Client: The target is the DNA transformation competency protein of Helicobacter bizzozeronii, or possibly one domain of it.

Target sequence: MLLPLKETQHHFVDFANQDKHYAIIQRADESITSNQALVRSLVGTYILNRESINHIDDQIRYESVRLQSSQKVWEVFENLVASKHSIYTNAKMDRDIKVINIALLKDSSAQNIASVQIVAKLFYEGKPTYEKRYHITLSYAFNTPKLDYEPMPKNPTGFEVNAYSIVELSPLKNP

Starting minibinder: MNIFELMLKALSAKNEEEFEKIRKKFMKEFYEEFKKKYGEKGAKKWLKYLEILFLSFERFKFKNKQ

Predicted complex (target, then binder):
Amino acid sequence: MLLPLKETQHHFVDFANQDKHYAIIQRADESITSNQALVRSLVGTYILNRESINHIDDQIRYESVRLQSSQKVWEVFENLVASKHSIYTNAKMDRDIKVINIALLKDSSAQNIASVQIVAKLFYEGKPTYEKRYHITLSYAFNTPKLDYEPMPKNPTGFEVNAYSIVELSPLKNP
Amino acid sequence: MNIFELMLKALSAKNEEEFEKIRKKFMKEFYEEFKKKYGEKGAKKWLKYLEILFLSFERFKFKNKQ
């Protein structure tokens, strides 16, 4: 099974203290809250399209991922889904994704960062096998055309994921 | 009309039927806007991409909950 695994990384929790300025600016503005809901939906749909495995609609999902990824982020994913030994190429495997939580953060450089927790349920020949939790960190931007004569952009929202990492969380252990 | 404003309206949909009505209206309105900027061929290409994005958006909104 090939998942994008990285060794222990600093979580975007380290950026939460810098959210103080963001939270102060945001707490009295309903339009900013509405924009956060849109951004959360864009992030959520990107993750569902990227991490779900359903061999019926892969073409649609992967095209959406391509249109909303930087070249570097897309190339990593493309190599993963082309891997002969990955779960993505096993016709008997499916994976359902449930997005549990999306936290929108900003660092001191005003970079847009999302911290996301998901549950992934794996099926073999339609029967459940494993359920795992992951923490996803991604950065994003909105790249809209600035000039009337610019080439047609990849997608009309300009939403683009520029960095993506996924780390499996350890199961909780009850005493 | 701003694409984000219309996407926010779709986000307010209470069920898949309301979402579908908003999506179809949304696609029509963007066709006219894109046609002005990129011509008819460009507008049709954008409509195809938007359809993909909205179907994914609908899946997240209505099939990811609980």

Consultant: However plausible they seem, the structures and binding effects here are computed, not measured.

Client: Binder Q66, in a loop, only grazes target K98. Does Q66→R make a better or a worse binder?

Consultant: Neither; it is predicted to stay comparable, so Q66 remains. The pose shifts and arginine finds no steady partner, suggesting this position contributes little.

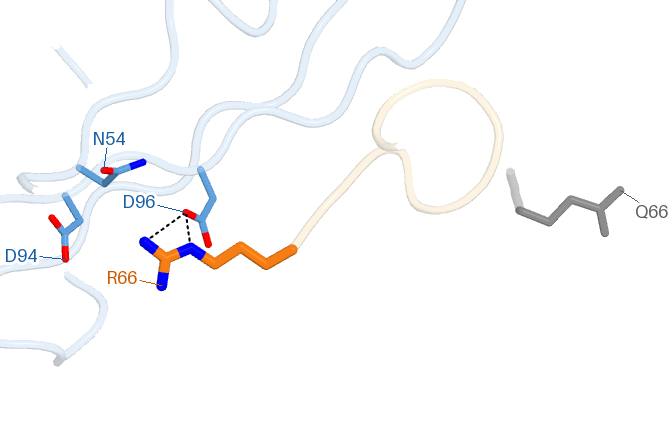
Q66→R near target D94 and D96, with the old binder overlaid on the new pose; old side chains are gray, new ones orange and target residues blue. Here and below, any dashes link polar atoms that lie close in one sampled model; the text follows the consensus of the predictions, so the two can differ.

Client: Binder S56 touches target T45 and hydrogen-bonds to target N49; binder N64 touches target K98 and V99, bonding to the latter's backbone. Which way does S56→L/N64→Q move binding?

Consultant: Sharply downward in the prediction, with no reliable pose. Leucine cannot make serine's hydrogen bond, and the longer glutamine may misplace its amide, but either could be responsible.

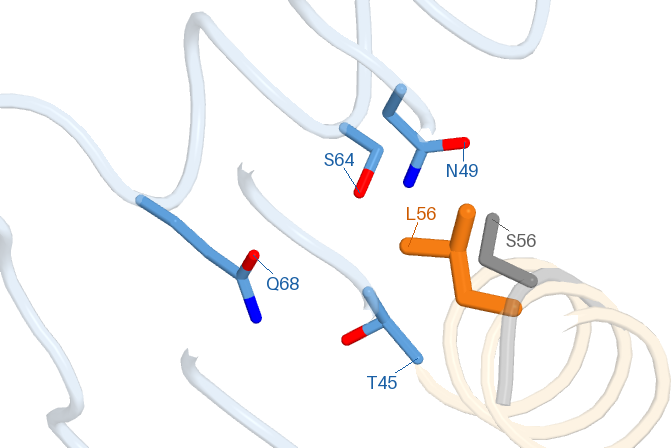
S56→L overlaid on the earlier pose, near target T45 and N49.

Client: Binder I3, in the first helix, rests on target T157. Does I3→G make it stick better?

Consultant: No, predicted binding is worse, and the pose is uncertain. Glycine removes the side chain and may also loosen the helix.

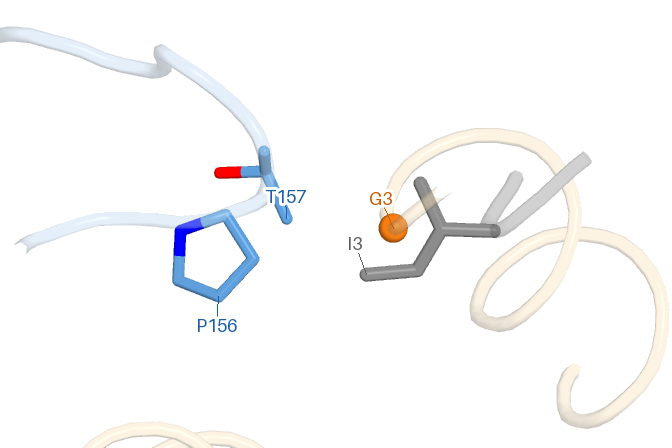
I3→G beside target P156 and T157.

Client: Binder F57, in the third helix, lies against target S41 and T45. Does F57→M gain or lose affinity?

Consultant: It gains predicted affinity and becomes the best design so far. Methionine keeps T45, while binder L11 now reaches target L38 and S41. A flexible side chain may let the helices settle more closely than a ring does.

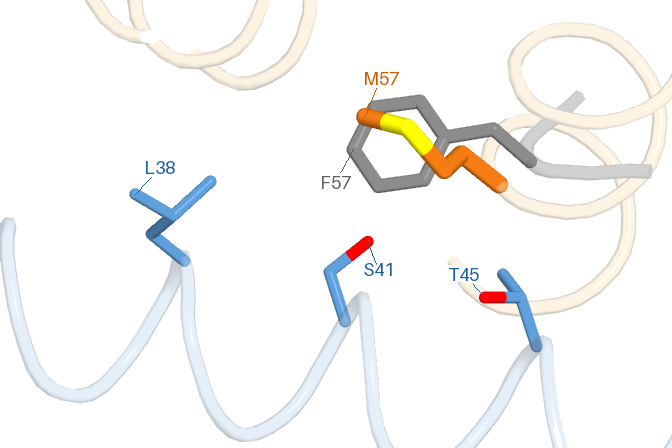
F57→M with target L38, S41 and T45.

Client: On that design, binder Y49 touches target S64, L67, Q68, N155 and P156, hydrogen-bonding to Q68 and N155. Is Y49→F better or worse?

Consultant: Better, by prediction, so it carries forward. The ring keeps all those neighbors except S64, and binder L53 picks up target L42. The hydroxyl's bonds perhaps did not repay the cost of taking it out of water.

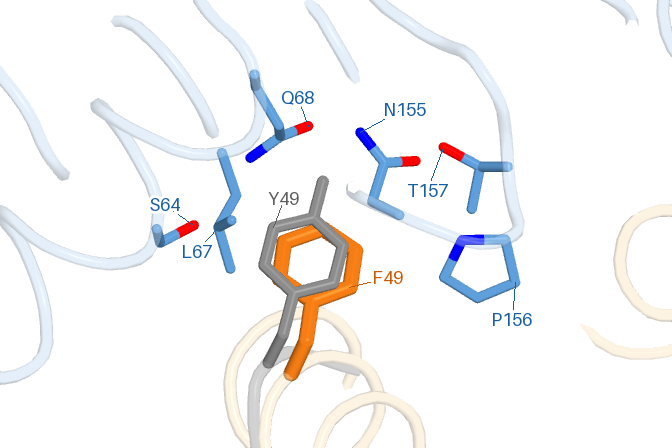
Y49→F among target L67, Q68, N155 and P156.

Client: Binder M7, in the first helix, meets target L38 and T157. Where does M7→F take binding?

Consultant: Steeply downward in the model. Phenylalanine touches the same pair, but binder L53 loses target L42. The rigid ring may wedge the surfaces apart.

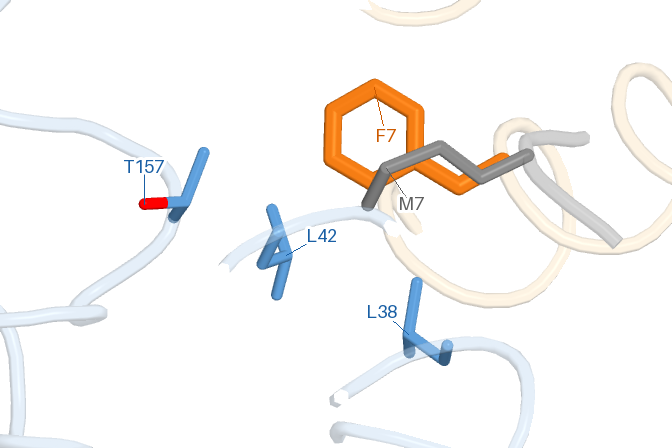
M7→F with target L38, L42 and T157.

Client: Binder A43 brushes target M152, and binder F49 covers target L67, Q68, N155 and P156. Does A43→G/F49→L improve binding?

Consultant: No, it is predicted to be much worse. Leucine holds only L67, and glycine has no stable contact. Lost ring coverage and a floppier helix could both contribute.

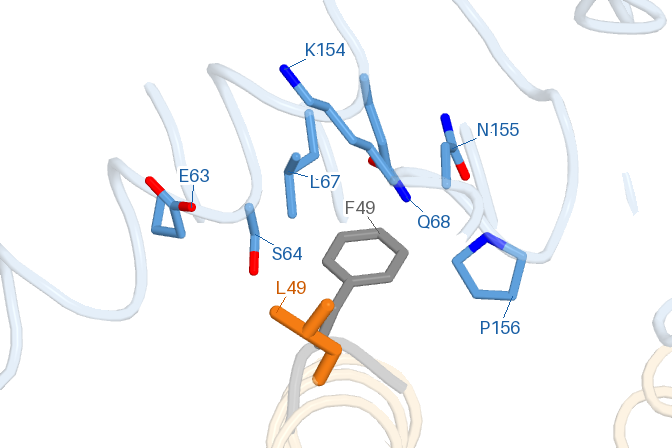
F49→L near target L67, Q68, N155 and P156.

Client: Binder F4 sits against target L38, F142 and T157, and binder L53 against target L42. Does F4→V/L53→M gain or lose affinity?

Consultant: It loses a great deal of predicted affinity. Valine instead touches target A28 and I32, and methionine moves to T157. Both leave their hydrophobic partners, so the blame cannot be divided.

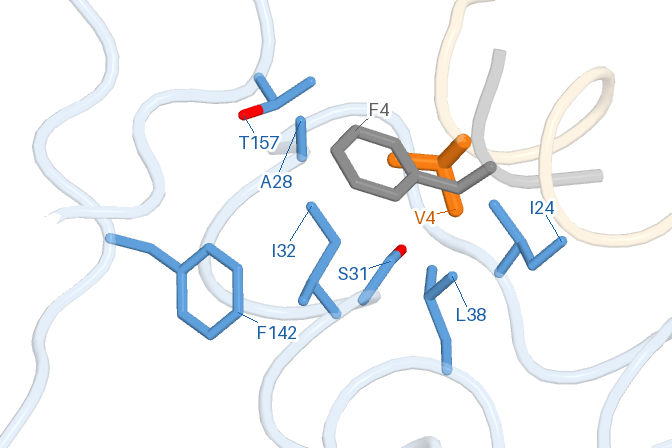
F4→V with target A28, I32, L38 and F142.

Client: Binder M57 leans on target T45. Does M57→I give a better or a worse binder?

Consultant: A worse one, as modelled. Isoleucine only skims target S41, the pose shifts, and binder L11 loses target L38. Branching next to the backbone probably fits poorly here.

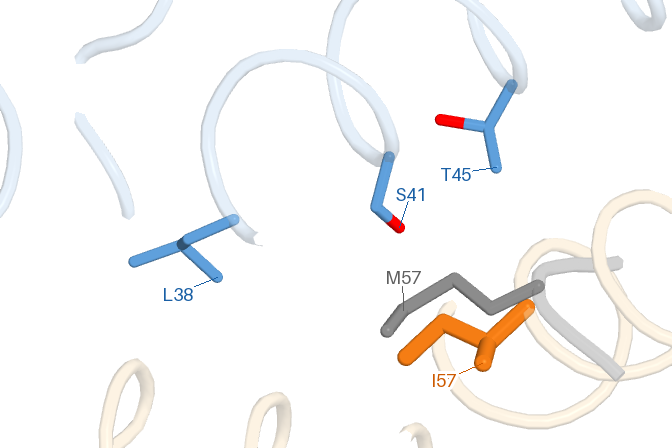
M57→I beside target S41 and T45.

Client: Binder L50, in the third helix, contacts target P156. Which direction does L50→I send binding?

Consultant: Downward, the prediction says. Isoleucine still meets P156, but binder L53 loses target L42. Shape seems to matter as well as hydrophobicity.

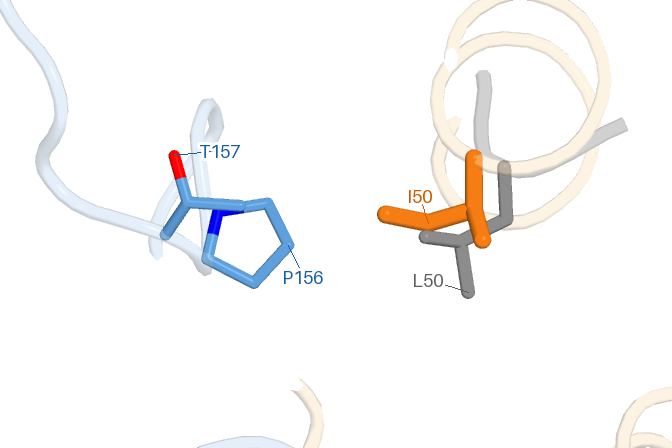
L50→I next to target P156 and T157.

Client: Returning to binder M57 and its contact with target T45, does M57→H stick better?

Consultant: No, predicted binding is far worse, and no dependable pose emerges. Alongside phenylalanine and isoleucine, this polar ring suggests the site prefers something flexible, unbranched and nonpolar.

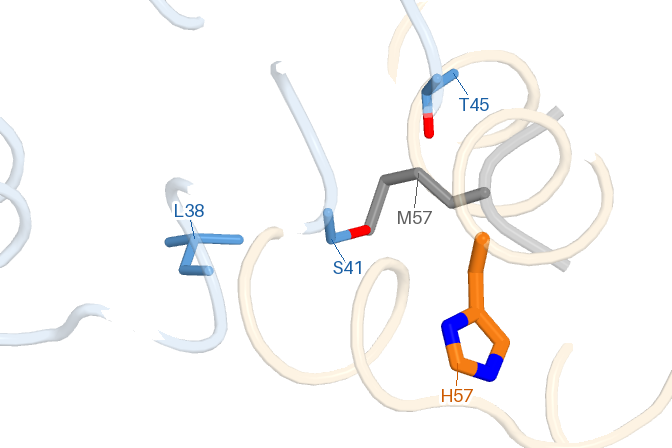
M57→H overlaid on the earlier pose, near target L38, S41 and T45.

Client: And binder L50, on target P156: does L50→A gain or lose affinity?

Consultant: It suffers a large predicted loss. Alanine makes no lasting target contact, and binder L53 again loses target L42. Leucine seems to supply both the reach that alanine lacks and a better shape than isoleucine.

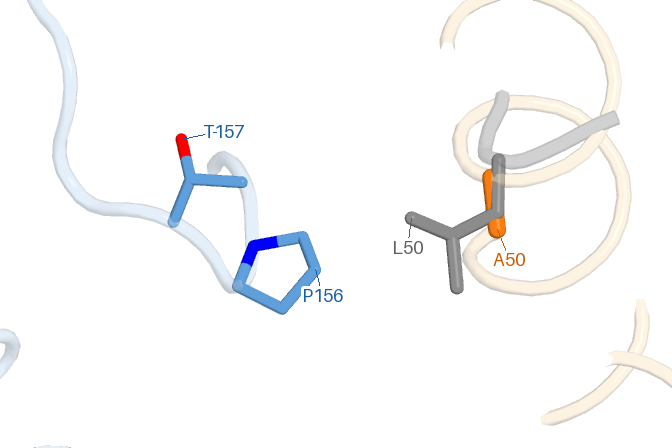
L50→A with target P156 and T157.

Client: Binder F49 spans target L67, Q68, N155 and P156, while binder Q66 grazes target K98. Is F49→L/Q66→E better or worse?

Consultant: Worse, by prediction. Leucine just brushes target L67, K154 and P156, and glutamate finds no steady partner. Both designs with leucine here fall behind, which hints that the ring matters, though neither isolates it.

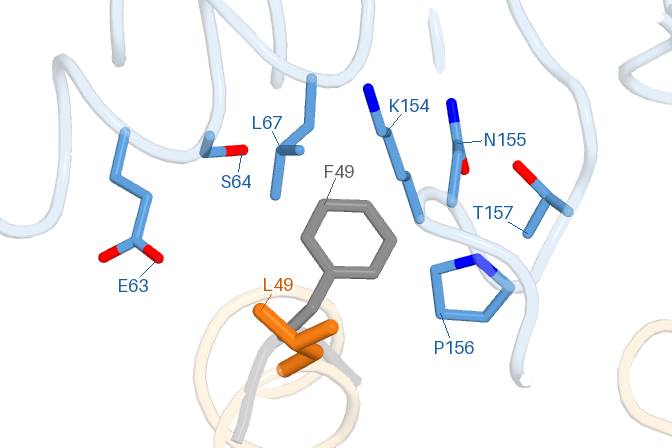
F49→L near target L67, K154 and P156.

Client: Binder F4 contacts target L38, F142 and T157, and binder L53 contacts target L42. Which way does binding go with F4→Y/L53→M?

Consultant: Downward in the model. Tyrosine keeps F142 and T157, bonds to the T157 backbone and adds target A28 and I32, but loses L38. Methionine again trades L42 for T157. The milder loss than with valine suggests a ring helps at binder position 4.

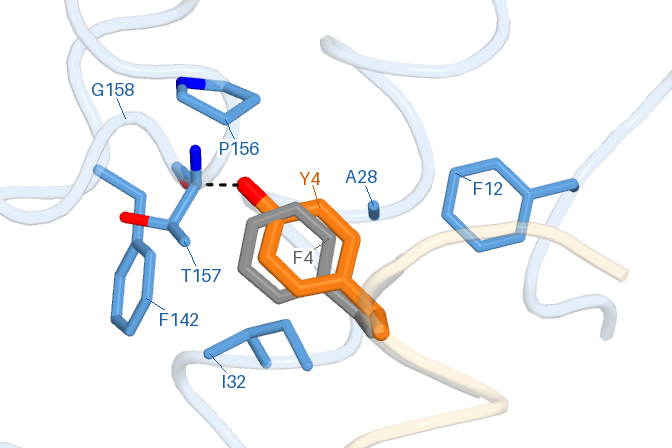
F4→Y among target A28, I32, F142 and T157.

Client: Binder W46 lies along target M152, P153 and P156, hydrogen-bonding to the P153 backbone, and binder I52 touches target I60. Does W46→I/I52→H stick better?

Consultant: Yes, predicted binding improves, making this the best design so far. Isoleucine retains M152 and P156, while binder Y38 takes up P153. Histidine keeps I60 and adds target R61. A smaller residue may suit that target loop, and a polar ring the arginine's surroundings, but neither mutation can be credited alone.

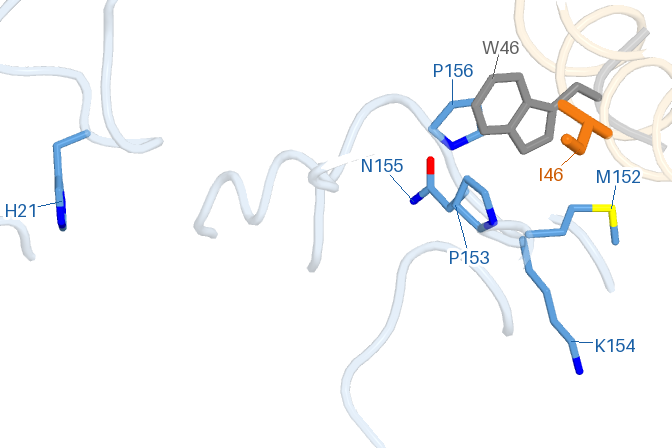
W46→I along target M152, P153 and P156.

Client: On that design, binder F60 touches target S41, G44, T45, L48 and V99. Does F60→L gain or lose affinity?

Consultant: Neither; predicted affinity is about conserved, and F60 stays. Leucine reaches the same residues, so this patch apparently needs hydrophobic bulk more than a ring.

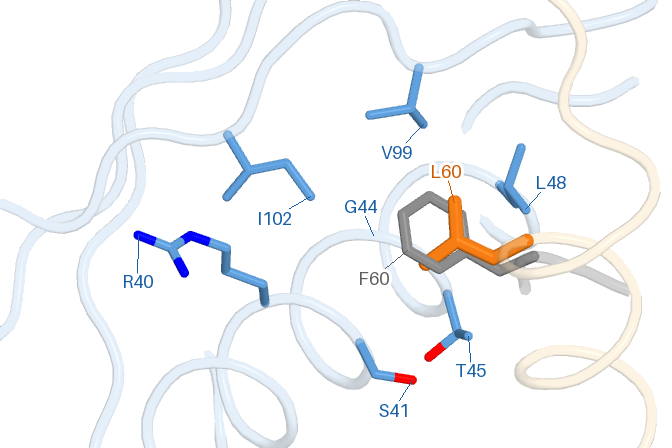
F60→L against target S41, G44, T45, L48 and V99.

Client: Binder M7 meets target L38 and T157, and binder L8 meets target S34. Does M7→F/L8→E make a better or a worse binder?

Consultant: A worse one, as computed. Phenylalanine keeps both partners, while glutamate only skims target S34 and N35. M7→F was already unfavorable alone, so glutamate's own effect is unclear.

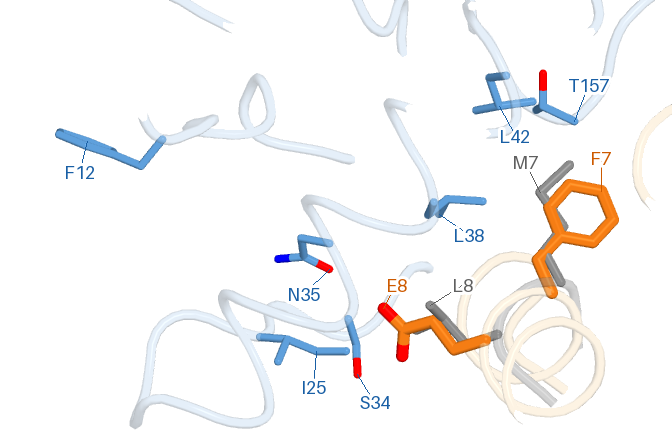
M7→F/L8→E near target S34, N35, L38 and T157.

Client: Which design is best overall?

Consultant: The one carrying W46→I/Y49→F/I52→H/F57→M. It is predicted to bind far better than the start, with a confidently modelled interface.

Final sequence: MNIFELMLKALSAKNEEEFEKIRKKFMKEFYEEFKKKYGEKGAKKILKFLEHLFLSMERFKFKNKQ

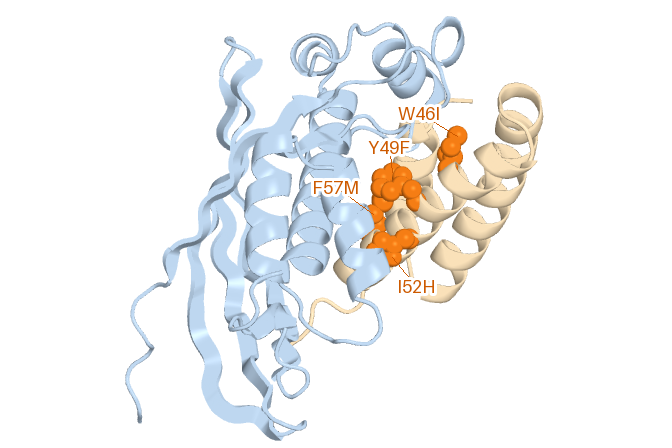
The final complex, with the target pale blue, the binder pale orange and the side chains that differ from the start as orange spheres.

Client: What does this target want from a binder?

Consultant: The predictions favor closely fitted, mostly nonpolar side chains against the target's helix from L38 to L48 and its loop from M152 to T157.

In the binder's first helix, they favor I3 on target P156 and T157, a ring at position 4 against target L38 and F142, and flexible M7 against target L38. In the third helix, they favor phenylalanine at 49 between target L67 and P156, leucine at 50 on target P156, leucine at 53 on target L42, methionine at 57 on target T45, and phenylalanine or leucine at 60. Binder I46 and H52 are favored as a pair. Binder S56 and N64 provide hydrogen bonds to target N49 and the V99 backbone, and seem worth keeping.

The predictions argue against glycine at binder position 3, phenylalanine at 7, isoleucine or alanine at 50, and rings or isoleucine at 57. Shrinking the rings at 4 and 49 also looks risky, although those mutations never appear alone.